Interviewer: The target is UPF0637 protein LACR_1918 from Lactococcus lactis subsp. cremoris.

Target sequence: MFTQNHFEIFSIDGLEARMAEIRSEIQPVFSEIGQKLLTKLSAKISNQEFYFHIAQHRRRTANAPENTWSAISTKARGYKMEAHFQLGIWEDYVFIYLSMIDQPKKQKEYAELLTNLSVEKMLTEDFIISKDHTKAEVFPLSAFSEAAERLGKVKKSELEIGRLWSKERFDGKEDSKILAEMLETIDQLLPIYQKLMEV

Starting minibinder: QSSSSEDEEYSQELVELFWDVYSAIMDVADDYEGDDDEELRELILEEVEEVVKEADTEKDREPLREFAREEIADALEERHQ

Structure prediction before any mutation:
Amino acid sequence: MFTQNHFEIFSIDGLEARMAEIRSEIQPVFSEIGQKLLTKLSAKISNQEFYFHIAQHRRRTANAPENTWSAISTKARGYKMEAHFQLGIWEDYVFIYLSMIDQPKKQKEYAELLTNLSVEKMLTEDFIISKDHTKAEVFPLSAFSEAAERLGKVKKSELEIGRLWSKERFDGKEDSKILAEMLETIDQLLPIYQKLMEV
Amino acid sequence: QSSSSEDEEYSQELVELFWDVYSAIMDVADDYEGDDDEELRELILEEVEEVVKEADTEKDREPLREFAREEIADALEERHQ
Repeated sequence: MFTQNHFEIFSIDGLEARMAEIRSEIQPVFSEIGQKLLTKLSAKISNQEFYFHIAQHRRRTANAPENTWSAISTKARGYKMEAHFQLGIWEDYVFIYLSMIDQPKKQKEYAELLTNLSVEKMLTEDFIISKDHTKAEVFPLSAFSEAAERLGKVKKSELEIGRLWSKERFDGKEDSKILAEMLETIDQLLPIYQKLMEV
Repeated sequence: QSSSSEDEEYSQELVELFWDVYSAIMDVADDYEGDDDEELRELILEEVEEVVKEADTEKDREPLREFAREEIADALEERHQ
């Protein structure tokens, strides 16, 4: 499980120094939690193979990353081509998202589906959205309909739906509760995910 | 984690190169304003080869080229829908 020390990694100066700590400290936690998320997905969608991926940040030559993530998808060759799940970390929070980023193949079809959903009836009120995977800024679910329409009209638009756990919660006293909330987040997103997989 | 007997387990670095190939194909196809599929294919292949050469070995490059051929065919087909 994440601890306060994992969030402090994003205060380390320098690309190589920060990446070394990401690889040694954060990525093993992604694998631990990611395996539990993957086991739930495989149990719920028993005829679907899922693959686990870790962001490598290959194109960073000068600037250390401000976040990092792992992904679960149905594609062995790459996850961004379709809607997929992410477990990730910013300096101030951990997230789980259902992600549509970097121009997935069926972006327009996803947008058409999503604009017809009443997500406030499907998700608890603590769910949020991100509109740019390169920024920590999030928006309330009341912004979902506009973001879903934009996903269909703007090629470079993005939409992520999920939940956050603020860094203050990772004090070692709530680990089992946080993990249960992470697994339950997948349960709430599954009906949306299954519809996206059908387009 | 993969259970498929037909799929090789790829390094995480190689997985990201597959995505870079896909992104290169989409970026060139999105910017192309012509109506000549052979011209577009050549432009895409030029950009894709810049990504492919980032792989360390020829063994790693061949899967990337095979993937590119598949994705270029899909991208050209989509332009006619």

All structures and outcomes here are computed, not measured.

Would you expect the binder mutations Glu9Asn + Trp19Asn to destabilise the complex?

Designer: No, it is likely stabilised greatly, and this design becomes the baseline. The starting binder has no reliable placement. Now Asn19, in helix 1, rests against target Tyr79 and Lys80 and hydrogen-bonds to the Tyr79 backbone. Binder Asn9 makes no lasting contact, though this pair cannot separate the contributions.

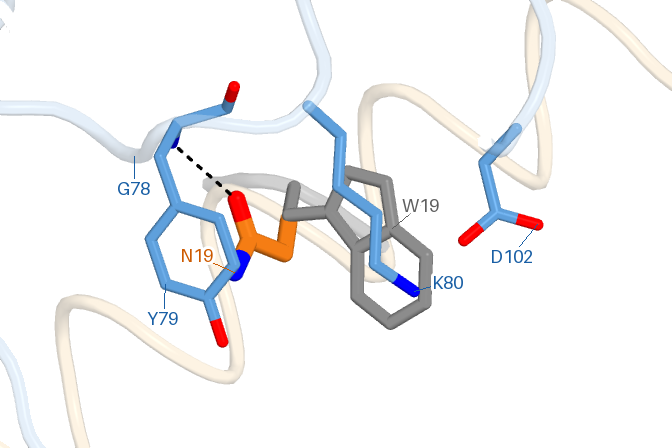
Trp19Asn, with the old side chain gray, the new one orange, and target Gly78, Tyr79, Lys80 and Asp102 blue. Only one of the repeated predictions is pictured each time, with dashes for its possible hydrogen bonds; some don't hold up in repeat predictions, and the text doesn't count them.

Interviewer: What happens to binding if we go with Asp7Gly?

Designer: Predicted binding is roughly unchanged, so the baseline stays. Glycine removes a negative charge near target Glu49 and makes no steady contact itself. Any repulsion at this loop position is probably minor.

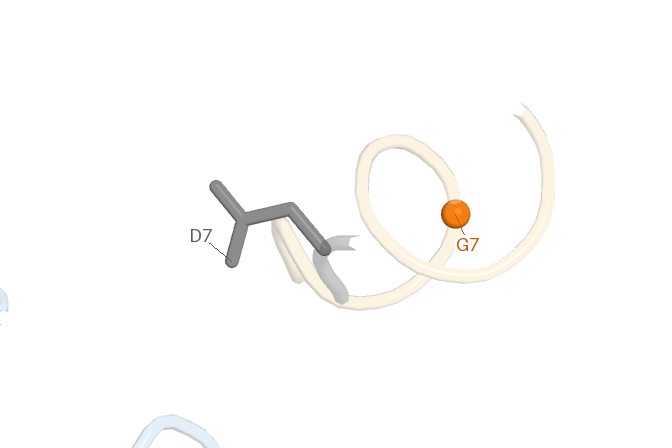
Asp7Gly, with the old binder laid onto the new pose.

Interviewer: How does Gln1Tyr alter the interaction?

Designer: The modelled interaction is greatly diminished. The binder's terminal Gln1 only grazes target Glu49, yet with tyrosine the binder has no convincing placement. The contacts do not explain this.

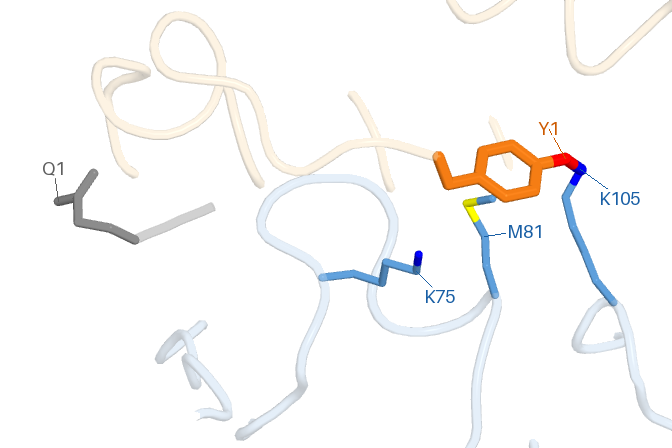
Gln1Tyr, with the old binder overlaid on the new pose, and target Lys75, Met81 and Lys105.

Interviewer: Is Tyr10Met + Val51Tyr an upgrade or a downgrade?

Designer: A predicted downgrade. In the binder's opening loop, Tyr10 lies against target Ala76 and Arg77, which methionine hardly reaches. Tyr51 in helix 2 gains packing with target Arg59, but binder Asp20 loses it. The flat ring at position 10 may matter, though neither mutation is isolated.

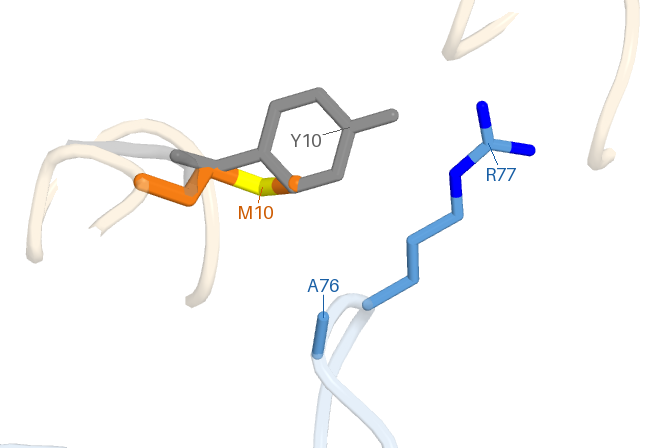
Tyr10Met beside target Ala76 and Arg77.

Interviewer: Will Gln12Thr let the binder engage the target more strongly?

Designer: No, far less strongly, by prediction. Gln12 in helix 1 touches target His53 and Gln56 and hydrogen-bonds to the backbone of target Ile54. Threonine keeps some packing but loses that bond, probably because it is too short.

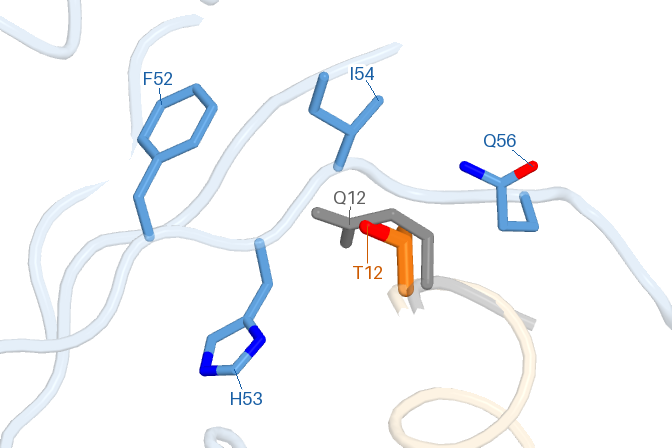
Gln12Thr with target Phe52, His53, Ile54 and Gln56.

Interviewer: Would you expect Glu16Asp + Glu71Gln to destabilise the complex?

Designer: No, it is likely stabilised, and both mutations join the baseline. Binder Asp16 keeps hydrogen bonds to the target backbone at Gln56 and His57, trading contact with Arg58 for Ala55. In helix 3, Gln71 replaces a salt bridge to target Lys105 with a hydrogen bond, while binder Asp20 gains a salt bridge to target Arg59. The shorter acid may seat helix 1 better, but the credit belongs to the pair.

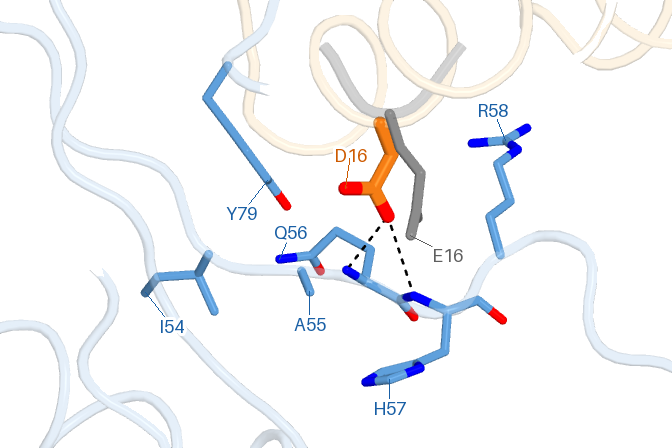
Glu16Asp with target Ala55, Gln56, His57 and Arg58.

Interviewer: What happens to binding with Val15Ser + Asn19Ile?

Designer: It is predicted to get much weaker. Binder Ser15 only brushes target His53, where valine sits snugly. Ile19 still meets target Tyr79 and Lys80, but its hydrocarbon side chain cannot hydrogen-bond to their backbone. Either loss could be responsible.

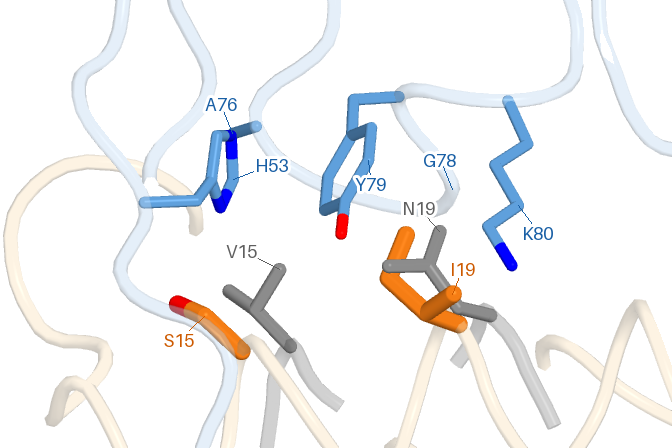
Val15Ser + Asn19Ile with target His53, Ala76, Tyr79 and Lys80.

Interviewer: How does Asp16Thr + Asn19Val alter the interaction?

Designer: It is sharply diminished in the prediction, with no dependable pose. Both original residues hydrogen-bond to target backbone, at Gln56 and His57 and at Tyr79 and Lys80 respectively. The beta-branched replacements may disrupt those bonds and suit the helix less well.

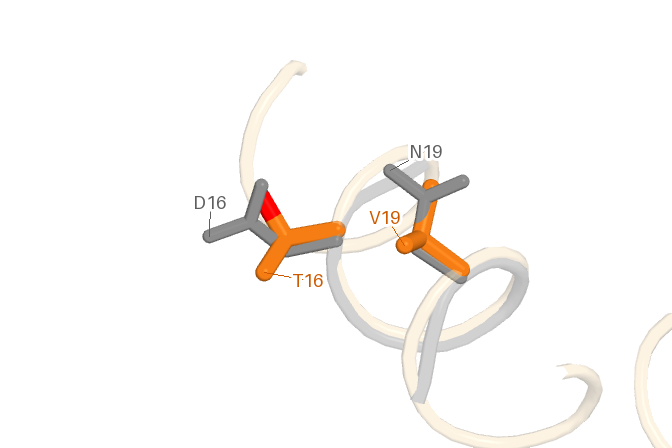
Asp16Thr + Asn19Val, with the old binder superimposed on the new pose.

Interviewer: Is Glu6Asp + Asp30Lys an upgrade or a downgrade?

Designer: Neither; it is computed as a sideways move and is not kept. Loop position 6, previously unengaged, now meets target Tyr51, Lys75 and Ala76. Lys30 in helix 1 stays against target Lys155 but forfeits the salt bridge to Lys156. Gain and loss may cancel.

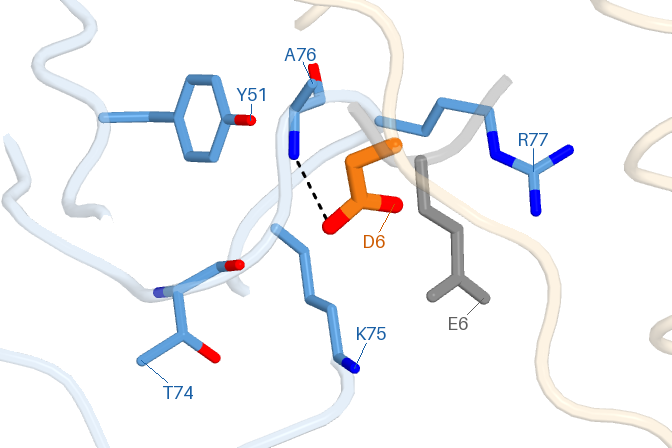
Glu6Asp with target Tyr51, Lys75 and Ala76.

Interviewer: Will Asp30His let the binder engage more strongly?

Designer: Yes, slightly more strongly in the prediction, making this the baseline. Histidine also gives up the salt bridge to target Lys156, but stays against Lys155 and adds packing and a hydrogen bond with target Gln103. That seems just enough to compensate.

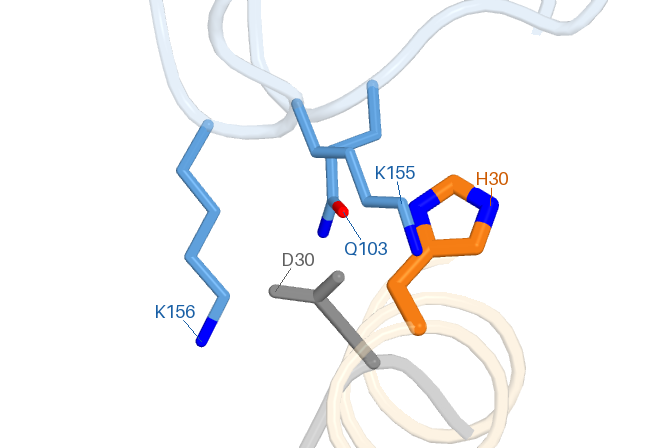
Asp30His with target Gln103, Lys155 and Lys156.

Interviewer: Would you expect Gln1Thr + Tyr22Gln to destabilise the complex?

Designer: Yes, it is likely destabilised severely, and the pose becomes uncertain. Binder Gln1 has no steady partner, whereas Tyr22 in helix 1 nestles against target Lys80, Met81 and Lys105 and bonds to the backbone of Gln103 and Lys105. Losing tyrosine is the plausible cause, but Gln1Tyr warns against dismissing position 1.

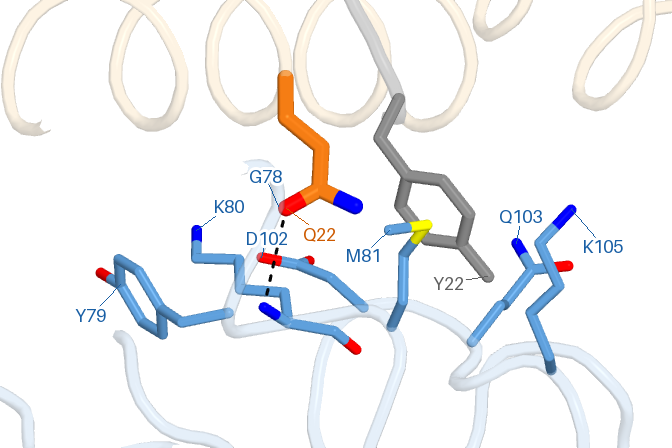
Tyr22Gln with target Lys80, Met81, Gln103 and Lys105.

Interviewer: What happens if we go with Asp74Glu?

Designer: Nothing really; expected binding is about the same, and the baseline keeps Asp74. Either acid in helix 3 forms a salt bridge with target Lys105, so length seems unimportant here.

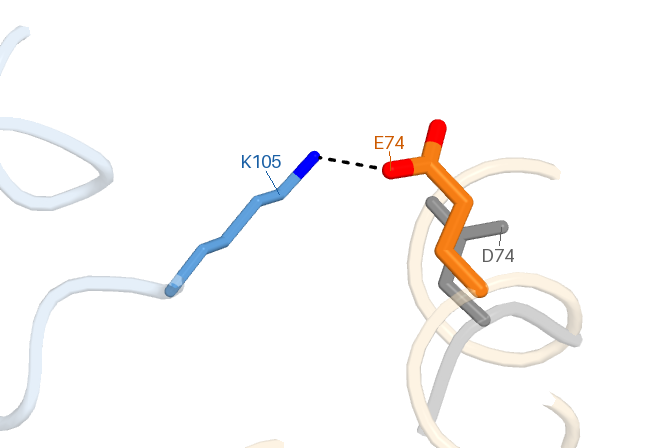
Asp74Glu beside target Lys105.

Interviewer: How does Asn19Glu + Asp27Asn alter the interaction?

Designer: The computed interaction is greatly diminished, and no trustworthy pose emerges. Unlike asparagine, glutamate's charged side chain cannot donate a hydrogen bond, which the backbone at target Tyr79 and Lys80 may require. Binder Asp27 hydrogen-bonds to target Gln103, so changing it could also contribute.

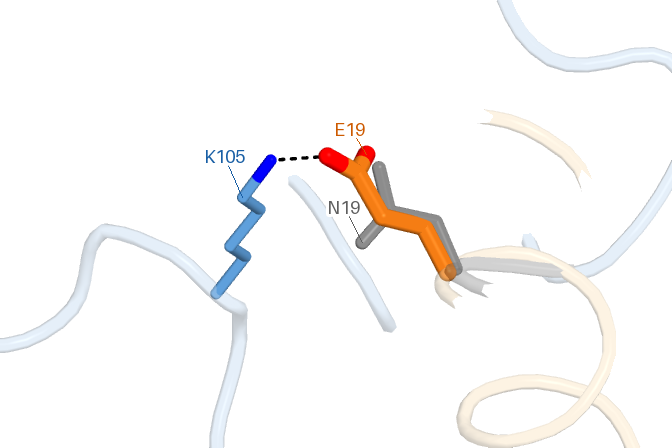
Asn19Glu, with the old binder overlaid on the new pose, and target Lys105.

Interviewer: Is Tyr10Gln + Phe18Asp an upgrade or a downgrade?

Designer: A large predicted downgrade. Both binder rings lean on target Arg77. Gln10 disengages, while Asp18 in helix 1 keeps contact and adds a salt bridge to that arginine. Charge pairing apparently cannot make up for the rings.

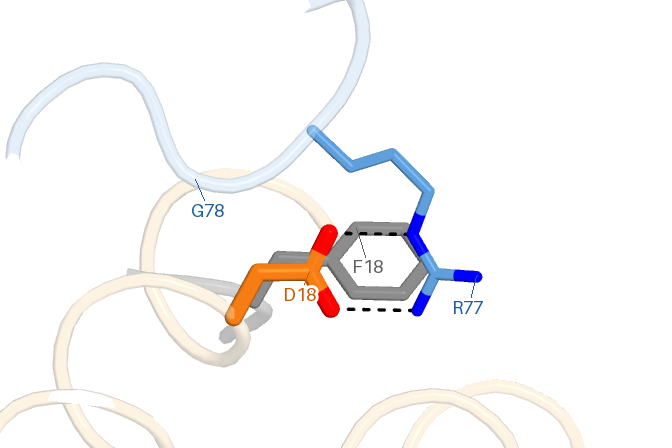
Phe18Asp with target Arg77 and Gly78.

Interviewer: Will Tyr10Glu + Phe18Asp let the binder engage more strongly?

Designer: No, it is expected to engage far less strongly. Asp18 again pairs with target Arg77, but Glu10 finds no lasting partner despite its complementary charge. Binder Gln12 also loses its hold on target Ile54.

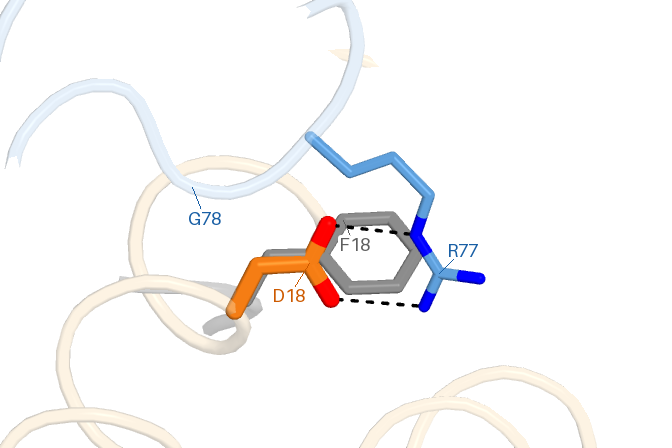
Phe18Asp beside target Arg77 and Gly78.

Interviewer: Would you expect Asp7Val + Asn19Ile to destabilise the complex?

Designer: Yes, likely by a wide margin. Val7 removes the charge near target Glu49 and makes no steady contact. Ile19 touches target Tyr79 and Lys80 without bonding to their backbone. Since Asp7Gly is about neutral, suspicion falls on isoleucine.

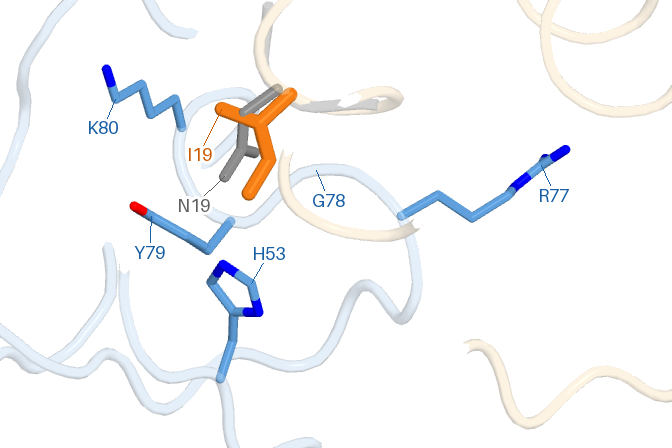
Asn19Ile with target Gly78, Tyr79 and Lys80.

Interviewer: What happens to binding with Asn19Trp alone?

Designer: Predicted binding gets far weaker. Restoring the starting tryptophan is enough to leave the binder without a reliable pose, which isolates the importance of Asn19. The bulky ring probably cannot reproduce the small amide's bonds to the backbone of target Tyr79 and Lys80.

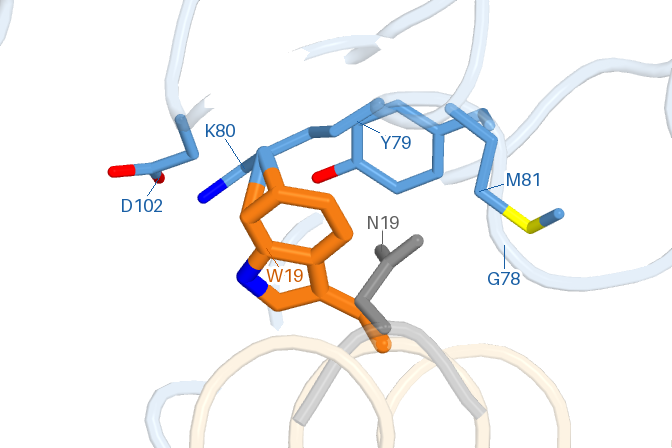
Asn19Trp with target Tyr79, Lys80, Met81 and Asp102.

Interviewer: How does Ser4Phe + Val15Leu alter the interaction?

Designer: The modelled interaction is diminished. Unlike serine, Phe4 in the opening loop reaches a target patch including Gln35, Leu38 and Phe52. However, Leu15 only skims target His53, and binder Asp16 loses its bond to target His57. The new patch may come at the expense of the central fit.

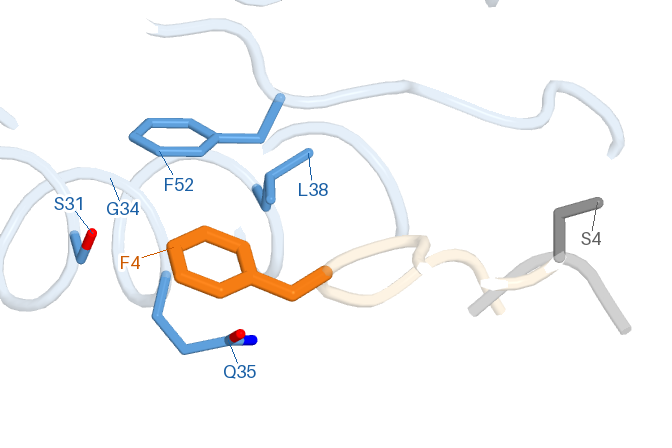
Ser4Phe, with the old binder laid onto the new pose, and target Gln35, Leu38 and Phe52.

Interviewer: Is Asn19Phe + Glu78Trp an upgrade or a downgrade?

Designer: A steep predicted downgrade, with no settled placement. Glu78 in helix 3 only grazes target Lys105, while phenylalanine cannot supply Asn19's hydrogen bonds. Position 19 is the likelier cause, consistent with its other replacements.

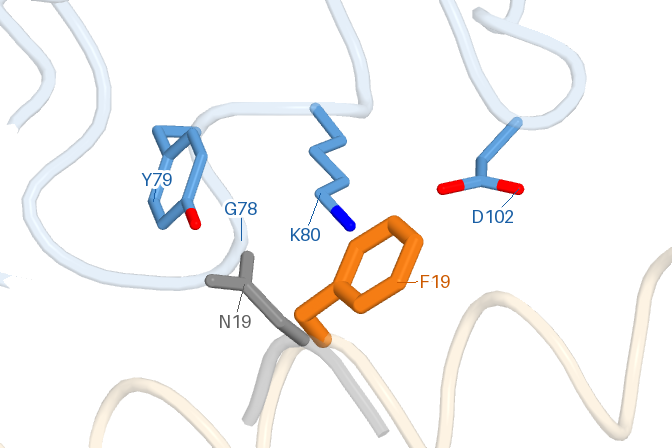
Asn19Phe with target Gly78, Tyr79, Lys80 and Asp102.

Interviewer: Which design is best overall?

Designer: The one carrying Glu9Asn + Glu16Asp + Trp19Asn + Asp30His + Glu71Gln. It is predicted to bind far better than the start, with a confidently modelled interface.

Its sequence: QSSSSEDENYSQELVDLFNDVYSAIMDVAHDYEGDDDEELRELILEEVEEVVKEADTEKDREPLREFAREQIADALEERHQ

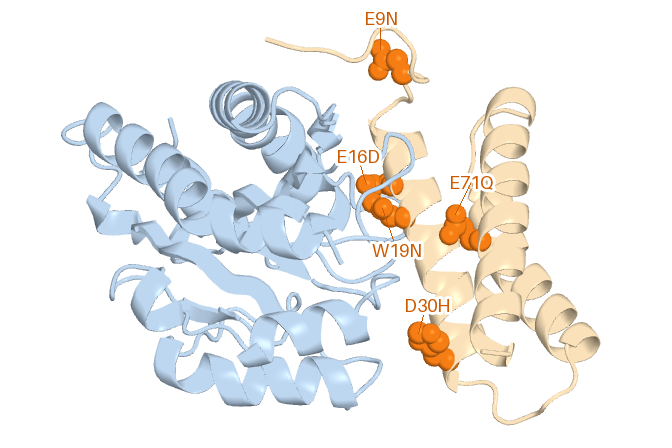
The final complex, with the target pale blue, the binder pale orange and side chains differing from the start as orange spheres.

Interviewer: What does this target want from a binder?

Designer: The predictions favour polar side chains on helix 1 that hydrogen-bond to exposed target backbone: binder Gln12 to target Ile54, Asp16 to Gln56 and His57, and Asn19 to Tyr79 and Lys80. Single mutations support Gln12 and Asn19 most directly.

Around these, they favour aromatic rings, with binder Tyr10 and Phe18 against target Arg77 and binder Tyr22 by target Met81 and Lys105, plus a compact Val15 against target His53. That evidence comes from paired mutations. At the edge, binder His30 helps slightly near target Gln103, and either acid at binder position 74 suits target Lys105.

They argue against hydrophobic or acidic residues at binder position 19, threonine at 12, tyrosine at 1, and trading the rings for charges. An added salt bridge or peripheral patch does not improve predicted binding in the designs where those rings or the central fit give way.